# Reading an antibody interface with an HK97 gp10 family phage protein

Target, an HK97 gp10 family phage protein from the Terrabacteria group (possibly one domain of it): MMKVDVRNVMKRAHELARQMEGDYKARMALALRQAWAEAKAPKRVLLTVRHQPSGGREWVARIVGRHPKYHFEREFLAPLARDWSSSGKTGYTTFALEEDGIYEVNEPYVGRRFVEVRAGRQYEIAVADVAAKIA

Starting antibody Fv, heavy and light chains: VH: QVQLVQSGAEVKKPGASVKVSCKASGYTDTDLLIHWVRQAPGQGLEWMGWILPGDGRTNYAQKVQGRVTMTADTSTSTAYMDLRSLRSDDTAVYYCARQEGNIIMAVWGQGTTVTVSS VL: DIVMTQTPLSLSVTPGQPASISCKSSQSLEDEDGPVELYWYLQKPGQPPQLLIYEVSNRFSGVPDRFSGSGSGTDFTLKISRVEAEDVGIYYCMQNFFNLYTFGQGTKVEIK

Backbone model:
Amino acid sequence: MMKVDVRNVMKRAHELARQMEGDYKARMALALRQAWAEAKAPKRVLLTVRHQPSGGREWVARIVGRHPKYHFEREFLAPLARDWSSSGKTGYTTFALEEDGIYEVNEPYVGRRFVEVRAGRQYEIAVADVAAKIA
Amino acid sequence: QVQLVQSGAEVKKPGASVKVSCKASGYTDTDLLIHWVRQAPGQGLEWMGWILPGDGRTNYAQKVQGRVTMTADTSTSTAYMDLRSLRSDDTAVYYCARQEGNIIMAVWGQGTTVTVSS
Amino acid sequence: DIVMTQTPLSLSVTPGQPASISCKSSQSLEDEDGPVELYWYLQKPGQPPQLLIYEVSNRFSGVPDRFSGSGSGTDFTLKISRVEAEDVGIYYCMQNFFNLYTFGQGTKVEIK
């Protein structure tokens, strides 16, 4: 559960209301609803991976079970953003880890690593622990 | 061609630490992994871990986790392996090996003999 | 951990004859996206290891074509079509599935 600081919510509401038109009470009511919605929104965990096809294809997948041939059942993520060179031979790709769970990351030249997302925080996790957690 | 030149032989007592260096000559791609592999007398090869010099990330074998630290100095193209709390069964030849493109442990250093004796 | 088991552990070969070394992994090395990461190394007497074969079947630069690798799943083979005196040494297979690296126990090849 996210920790909500009411002082920050109120500060944000006044900022929003300043940008609105109309009656002060109406503006504050709308601003408070929006500020509370922002404060309760889960923080987005972003993961930026090197893009360099000569070293292999970058990807991120959420592990959703076991696979009899490939060890893990994977839901591959679509990239959130690409910051690639004009030739497409270098750069970075960003993924959003929007759900709690175990993610597998393939990074050019480096290879495979695993990340656990819990309550909007990411933790590096060893493959031995991945198997235990998805059992 | 890239060559990996390692530091000289070491003799240590149990409980001490050793730090082995591995210098890459001629080329300094910091995005390629440097591995450390050891070989006890008369035994096979044992992987110890790798370092990615550009950002300092490491990955250690479970057997040496907690006793090993791998570092790199990109300005001198030198990687280091520091093994602490030495025991007699740490006596081995220690190799560094570097990735070349996607090819794992393609280039090897000459090895560094570490002898741990009381 | 993936265990790599080599057979035989020792070979004595008449010069010019073929040699074959088996490497078996405790788990499949097949990957959904990417090559099978199975490598072969030779350690000649008194020398560091040198790479022979990467990704199952690809010869590294400078490796003679008498060396060939094959296999899939859990079963892999290195073949030397005609063994020469310079091929003496200990051969190791290696895998890096999930970024955990393990070597086979080695196969010593000698000339008789």

The site consists mostly of strands and loops. The heavy chain lies against target R50, E107, Y109 and V110. The light chain meets an aromatic patch around target Y70, H71 and F72, along with target arginines R57, R74 and R112. Numbering is sequential along each chain rather than following an antibody scheme.

All structures and outcomes here are computed rather than measured, so real binding may differ. Each step makes one mutation in the running best, initially the starting design, and is compared with it.

## CDR-L3 and CDR-H2

Step 1. What is the expected binding outcome of light-chain N99→V?

Result: Probably greatly diminished binding. The asparagine hydrogen-bonds to the backbone of target V110 and R112, whereas the valine variant has no reliably predicted placement on the target. Valine's branched, nonpolar side chain cannot form hydrogen bonds, which may account for the loss.

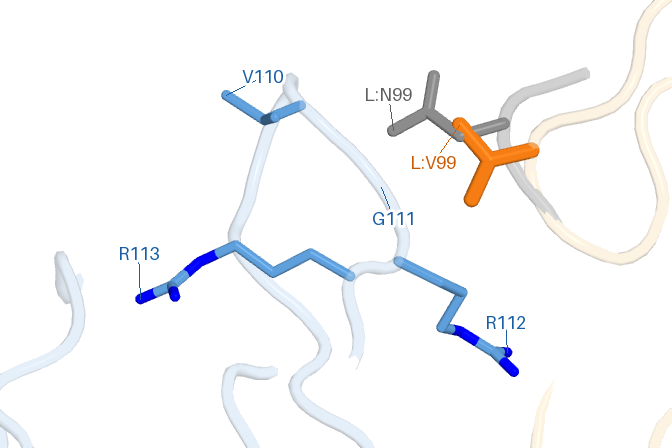
Light-chain N99→V beside target V110, G111, R112 and R113, with the old side chain gray, the new one orange and target residues blue. These views use one predicted model apiece and draw its polar contacts as dashes; some don't hold up in repeat predictions, and the text doesn't count them.

Step 2. Is light-chain F98→Q a help, a hindrance, or neither for binding?

Result: A major predicted hindrance. The phenylalanine nestles against target H71, F72, F114 and V127. With glutamine, the arrangement of the complex becomes uncertain. A flexible, polar amide is presumably a poor substitute for a flat ring in this largely hydrophobic patch.

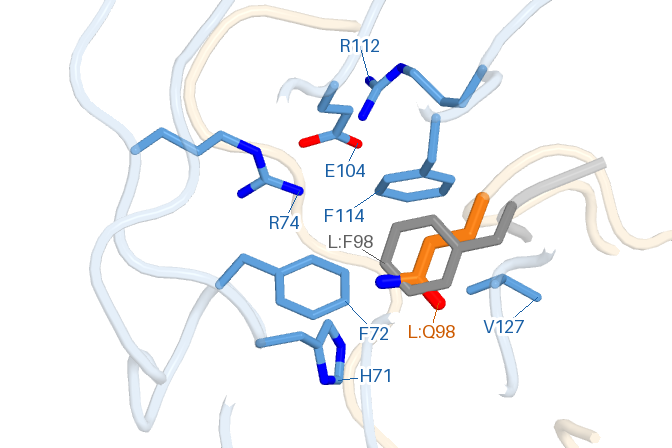
Light-chain F98→Q among target H71, F72, F114 and V127.

Step 3. Is heavy-chain R57→D favorable or unfavorable for binding?

Result: Strongly unfavorable, as modelled. The arginine forms a salt bridge with target E107, although it also sits near the positive target R113. The aspartate variant yields no dependable complex. Reversing the charge probably replaces attraction to target E107 with repulsion.

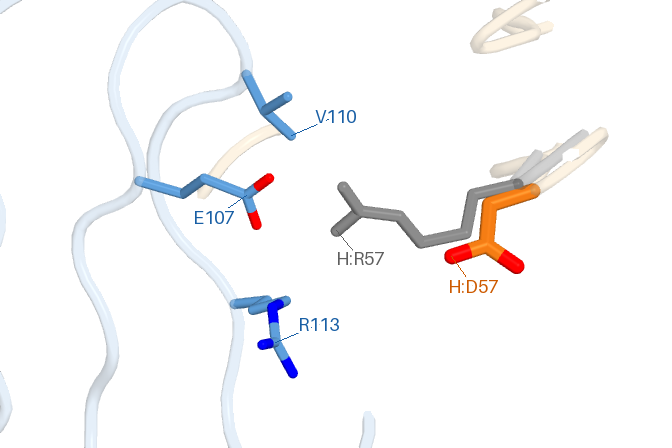
Heavy-chain R57→D, overlaid on the earlier design's pose, with target E107, V110 and R113.

Step 4. What should we expect from light-chain F98→Y?

Result: Much weaker predicted binding. Tyrosine keeps the ring that meets target H71, F72, F114 and V127, yet the antibody is no longer placed with confidence. Taken with the glutamine result, this suggests that the patch has little tolerance for a polar group, even one added hydroxyl.

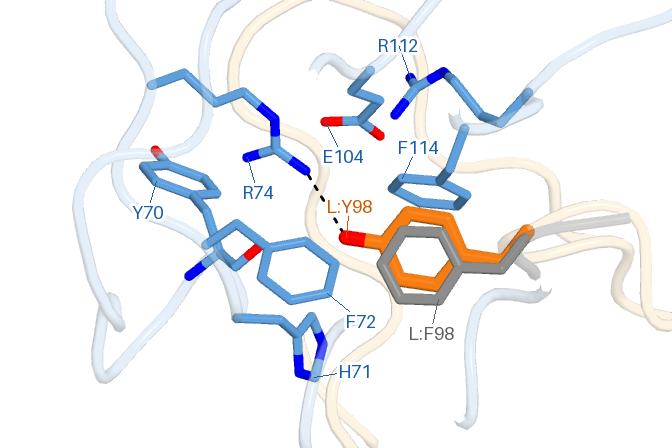
Light-chain F98→Y near target H71, F72, E104 and F114.

## CDR-H2 and the CDR-L1 contact with target R74

Step 5. Does heavy-chain L52→W help binding, hinder it, or do neither?

Result: It is predicted to hinder. The leucine only grazes target V110, and with tryptophan the binding geometry is unresolved. The bulky ring may fit poorly here, but the contacts do not establish a cause.

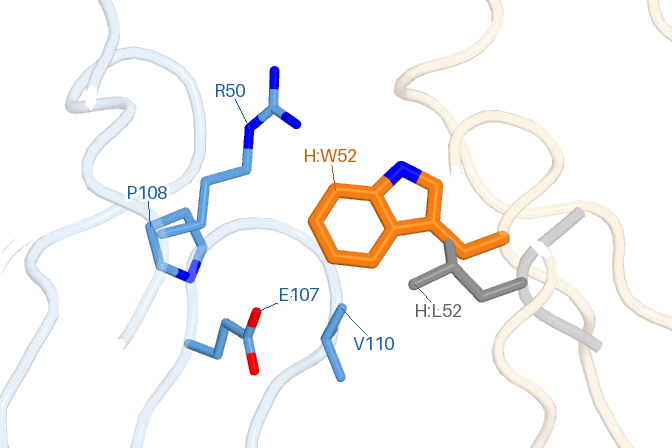
Heavy-chain L52→W with target R50, E107, P108 and V110.

Step 6. Would light-chain E32→A be favorable or unfavorable?

Result: Highly unfavorable for predicted binding. The glutamate rests against target Y70 and F76 while forming a salt bridge with target R74. The alanine variant cannot be positioned reliably. A methyl group offers neither the reach nor the charge, so both roles are probably lost together.

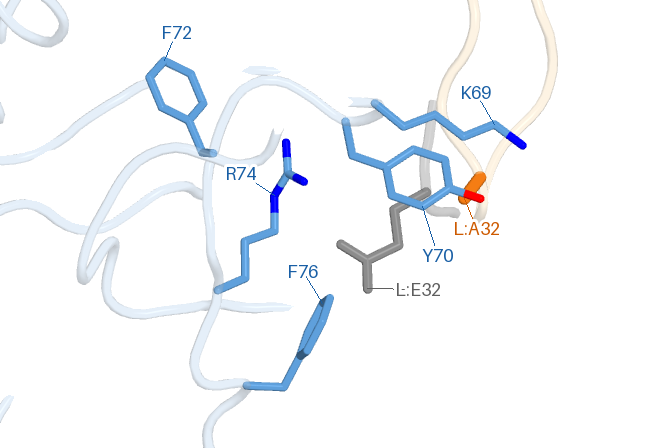
Light-chain E32→A, superimposed on the earlier design's pose, beside target Y70, R74 and F76.

Step 7. How is binding expected to respond to heavy-chain R57→N?

Result: A steep computed decline. No convincing complex emerges for this variant. Asparagine is short and neutral, so the result suggests that losing the salt bridge to target E107 is costly even when no negative charge is introduced.

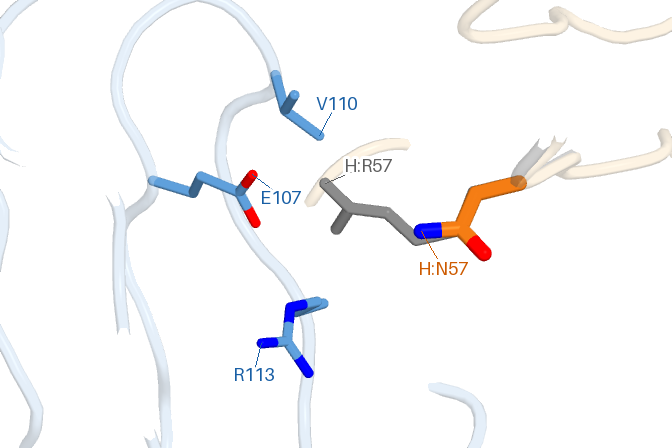
Heavy-chain R57→N, laid over the earlier design's pose, near target E107, V110 and R113.

Step 8. What is the verdict on heavy-chain R57→Y: help, hindrance, or neither?

Result: A large hindrance in the prediction. Tyrosine offers bulk and a hydrogen-bonding group, but the antibody's placement is again doubtful. All three replacements lack a positive charge to pair with target E107, which is the likeliest shared explanation.

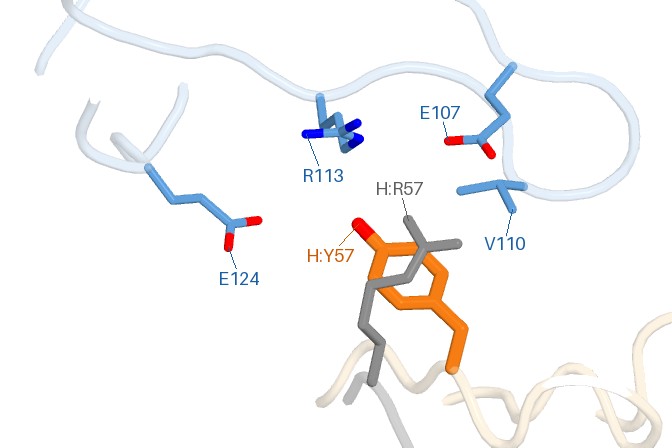
Heavy-chain R57→Y with target E107, V110, R113 and E124.

Step 9. Does heavy-chain L52→I look favorable or unfavorable?

Result: Unfavorable for modelled binding. Isoleucine sits more fully against target V110 than leucine does, and heavy-chain L33 also gains contact with that valine. These gains do not explain the outcome, a reminder that more contact need not mean a better design. The starting design remains the running best.

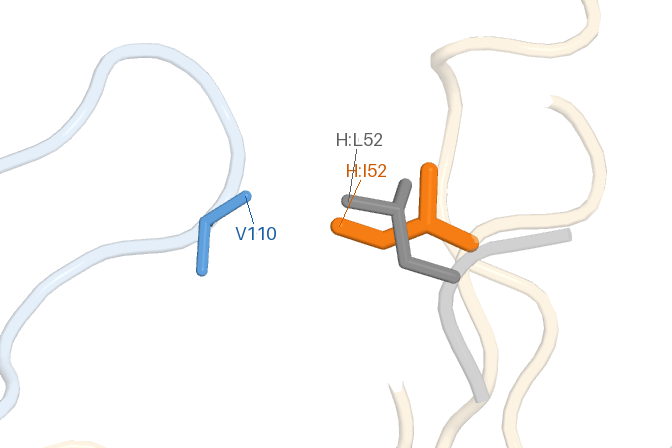
Heavy-chain L52→I next to target V110.

## Along CDR-L1

Step 10. What is the expected effect of light-chain E30→M?

Result: Improved predicted binding, and the mutation joins the running best. Both glutamate and methionine only brush target K69, Y70 and H71, so the contacts offer no clear reason. One possibility is that a neutral, flexible side chain suits this edge better than an acid that forms no salt bridge.

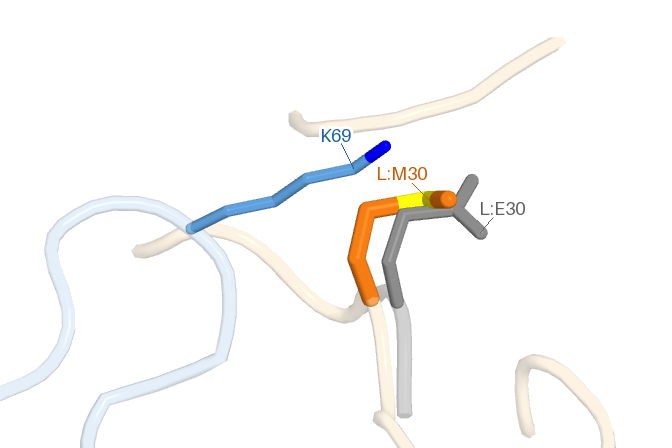
Light-chain E30→M beside target K69.

Step 11. Would light-chain D31→N be a help, a hindrance, or neither?

Result: A severe hindrance, as computed. The aspartate forms a salt bridge with target R112, and the asparagine variant has no trustworthy bound structure. Because the two side chains are almost the same shape, the missing negative charge is the likely cause.

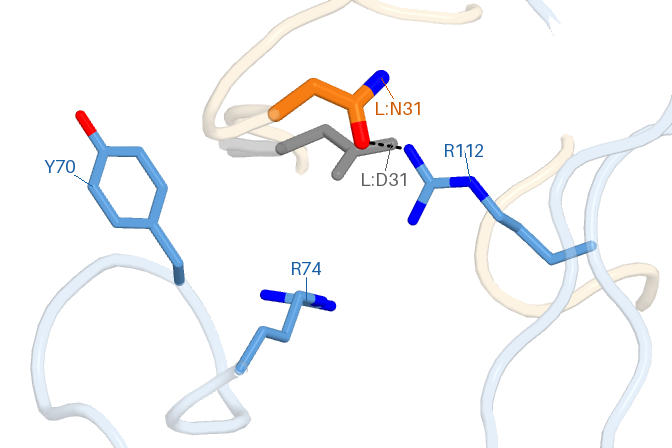
Light-chain D31→N with target Y70, R74 and R112.

Step 12. Is light-chain D31→T favorable or unfavorable for binding?

Result: Predicted to be very unfavorable. Once more, it is unclear how the antibody would sit. Threonine can form hydrogen bonds, as asparagine can, but neutral polarity apparently cannot replace the charge pairing with target R112.

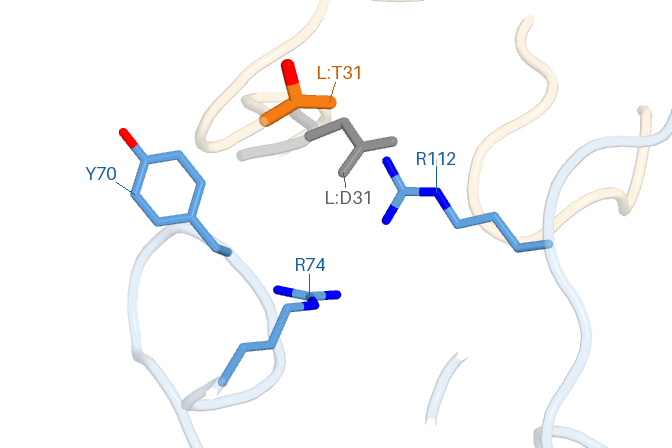
Light-chain D31→T near target Y70, R74 and R112.

Step 13. What binding outcome is expected for light-chain M30→D?

Result: Probably much weaker binding, so methionine stays. Its glancing contact with target K69, Y70 and H71 gives way to an uncertain complex. Both acids rank below methionine despite the nearby lysine. Perhaps the shorter aspartate holds its charge too close to the acidic light-chain D31, E32 and D33.

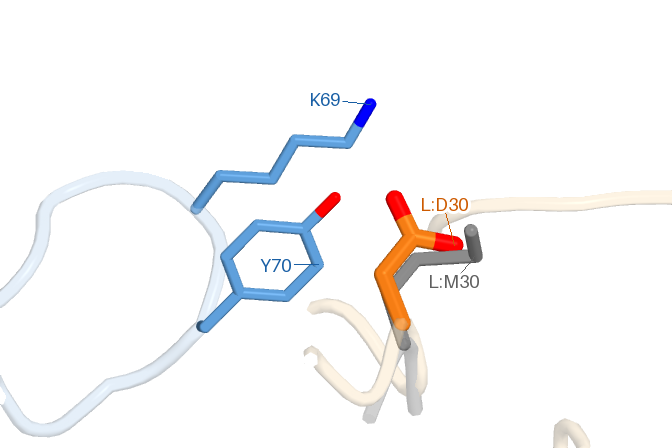
Light-chain M30→D beside target K69 and Y70.

## CDR-H3 and CDR-L3

Step 14. Is heavy-chain I104→R likely to help, hinder, or do neither?

Result: A large predicted help, and it is carried forward. Isoleucine makes no consistent contact with the target, while arginine hydrogen-bonds to the backbone of target Y109. Its length and hydrogen-bond donors plausibly let it bridge a gap that isoleucine cannot. The gain comes even though heavy-chain N102 loses its hydrogen bond to the backbone of target S54.

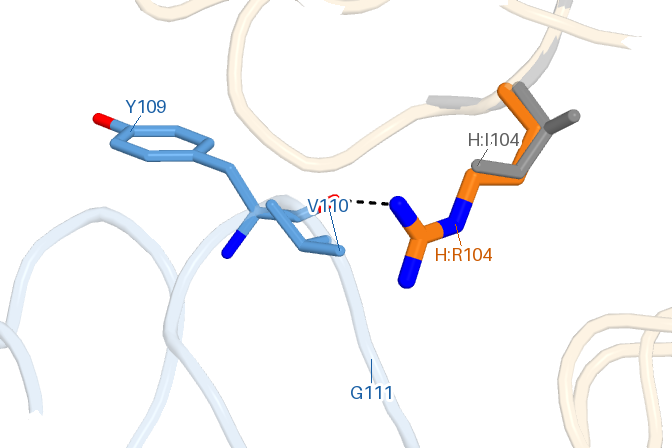
Heavy-chain I104→R with target Y109, V110 and G111.

Step 15. Is light-chain F97→L a favorable or an unfavorable mutation?

Result: Favorable for predicted binding, so it enters the running best. Both side chains lie against target H71, leaving the improvement unexplained by contacts alone. An aromatic ring seems unnecessary here, and the smaller leucine may fit more comfortably.

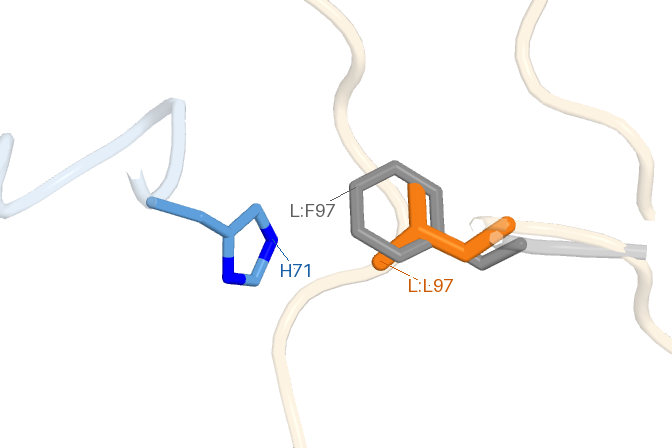
Light-chain F97→L next to target H71.

## The whole interface

The best design overall combines light-chain E30→M and F97→L with heavy-chain I104→R. It ranks far above the start, and its interface is confidently predicted.

Its sequence: VH: QVQLVQSGAEVKKPGASVKVSCKASGYTDTDLLIHWVRQAPGQGLEWMGWILPGDGRTNYAQKVQGRVTMTADTSTSTAYMDLRSLRSDDTAVYYCARQEGNIRMAVWGQGTTVTVSS VL: DIVMTQTPLSLSVTPGQPASISCKSSQSLMDEDGPVELYWYLQKPGQPPQLLIYEVSNRFSGVPDRFSGSGSGTDFTLKISRVEAEDVGIYYCMQNLFNLYTFGQGTKVEIK

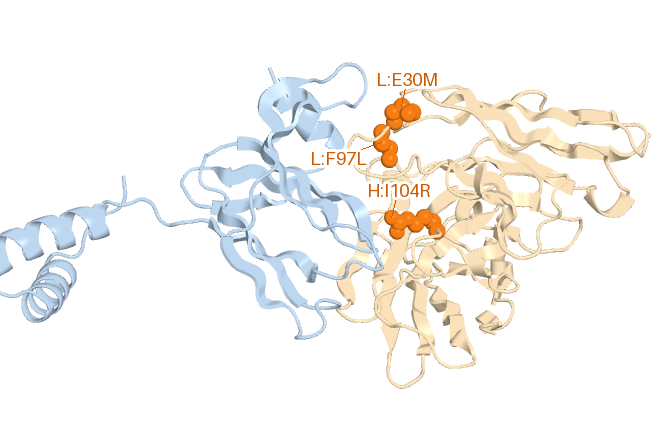
The whole final complex, with the target pale blue, the antibody pale orange and side chains that differ from the start as orange spheres.

In this complex, light-chain M30 rests against target K69 and Y70, and heavy-chain N102 again hydrogen-bonds to the backbone of target S54. Heavy-chain L33, W50 and L52 gather around target V110.

## What this target wants from a binder

The predictions favor specific charge pairs: light-chain D31 with target R112, light-chain E32 with target R74, and heavy-chain R57 with target E107. Salt bridges also join heavy-chain D31 to target R50 and light-chain D33 to target R57, though no step tests them.

They also favor side chains that can hydrogen-bond to the target's backbone, namely asparagine at light-chain 99 and arginine at heavy-chain 104. Among the nonpolar contacts, the preferred residues are phenylalanine at light-chain 98, methionine at light-chain 30, and leucine at both light-chain 97 and heavy-chain 52.

The predictions argue against removing the tested charge pairs, or placing valine at light-chain 99, a polar group at light-chain 98, an acid at light-chain 30, or tryptophan or isoleucine at heavy-chain 52. Although the site is rich in arginine, negative charge appears useful where it has a definite partner to meet.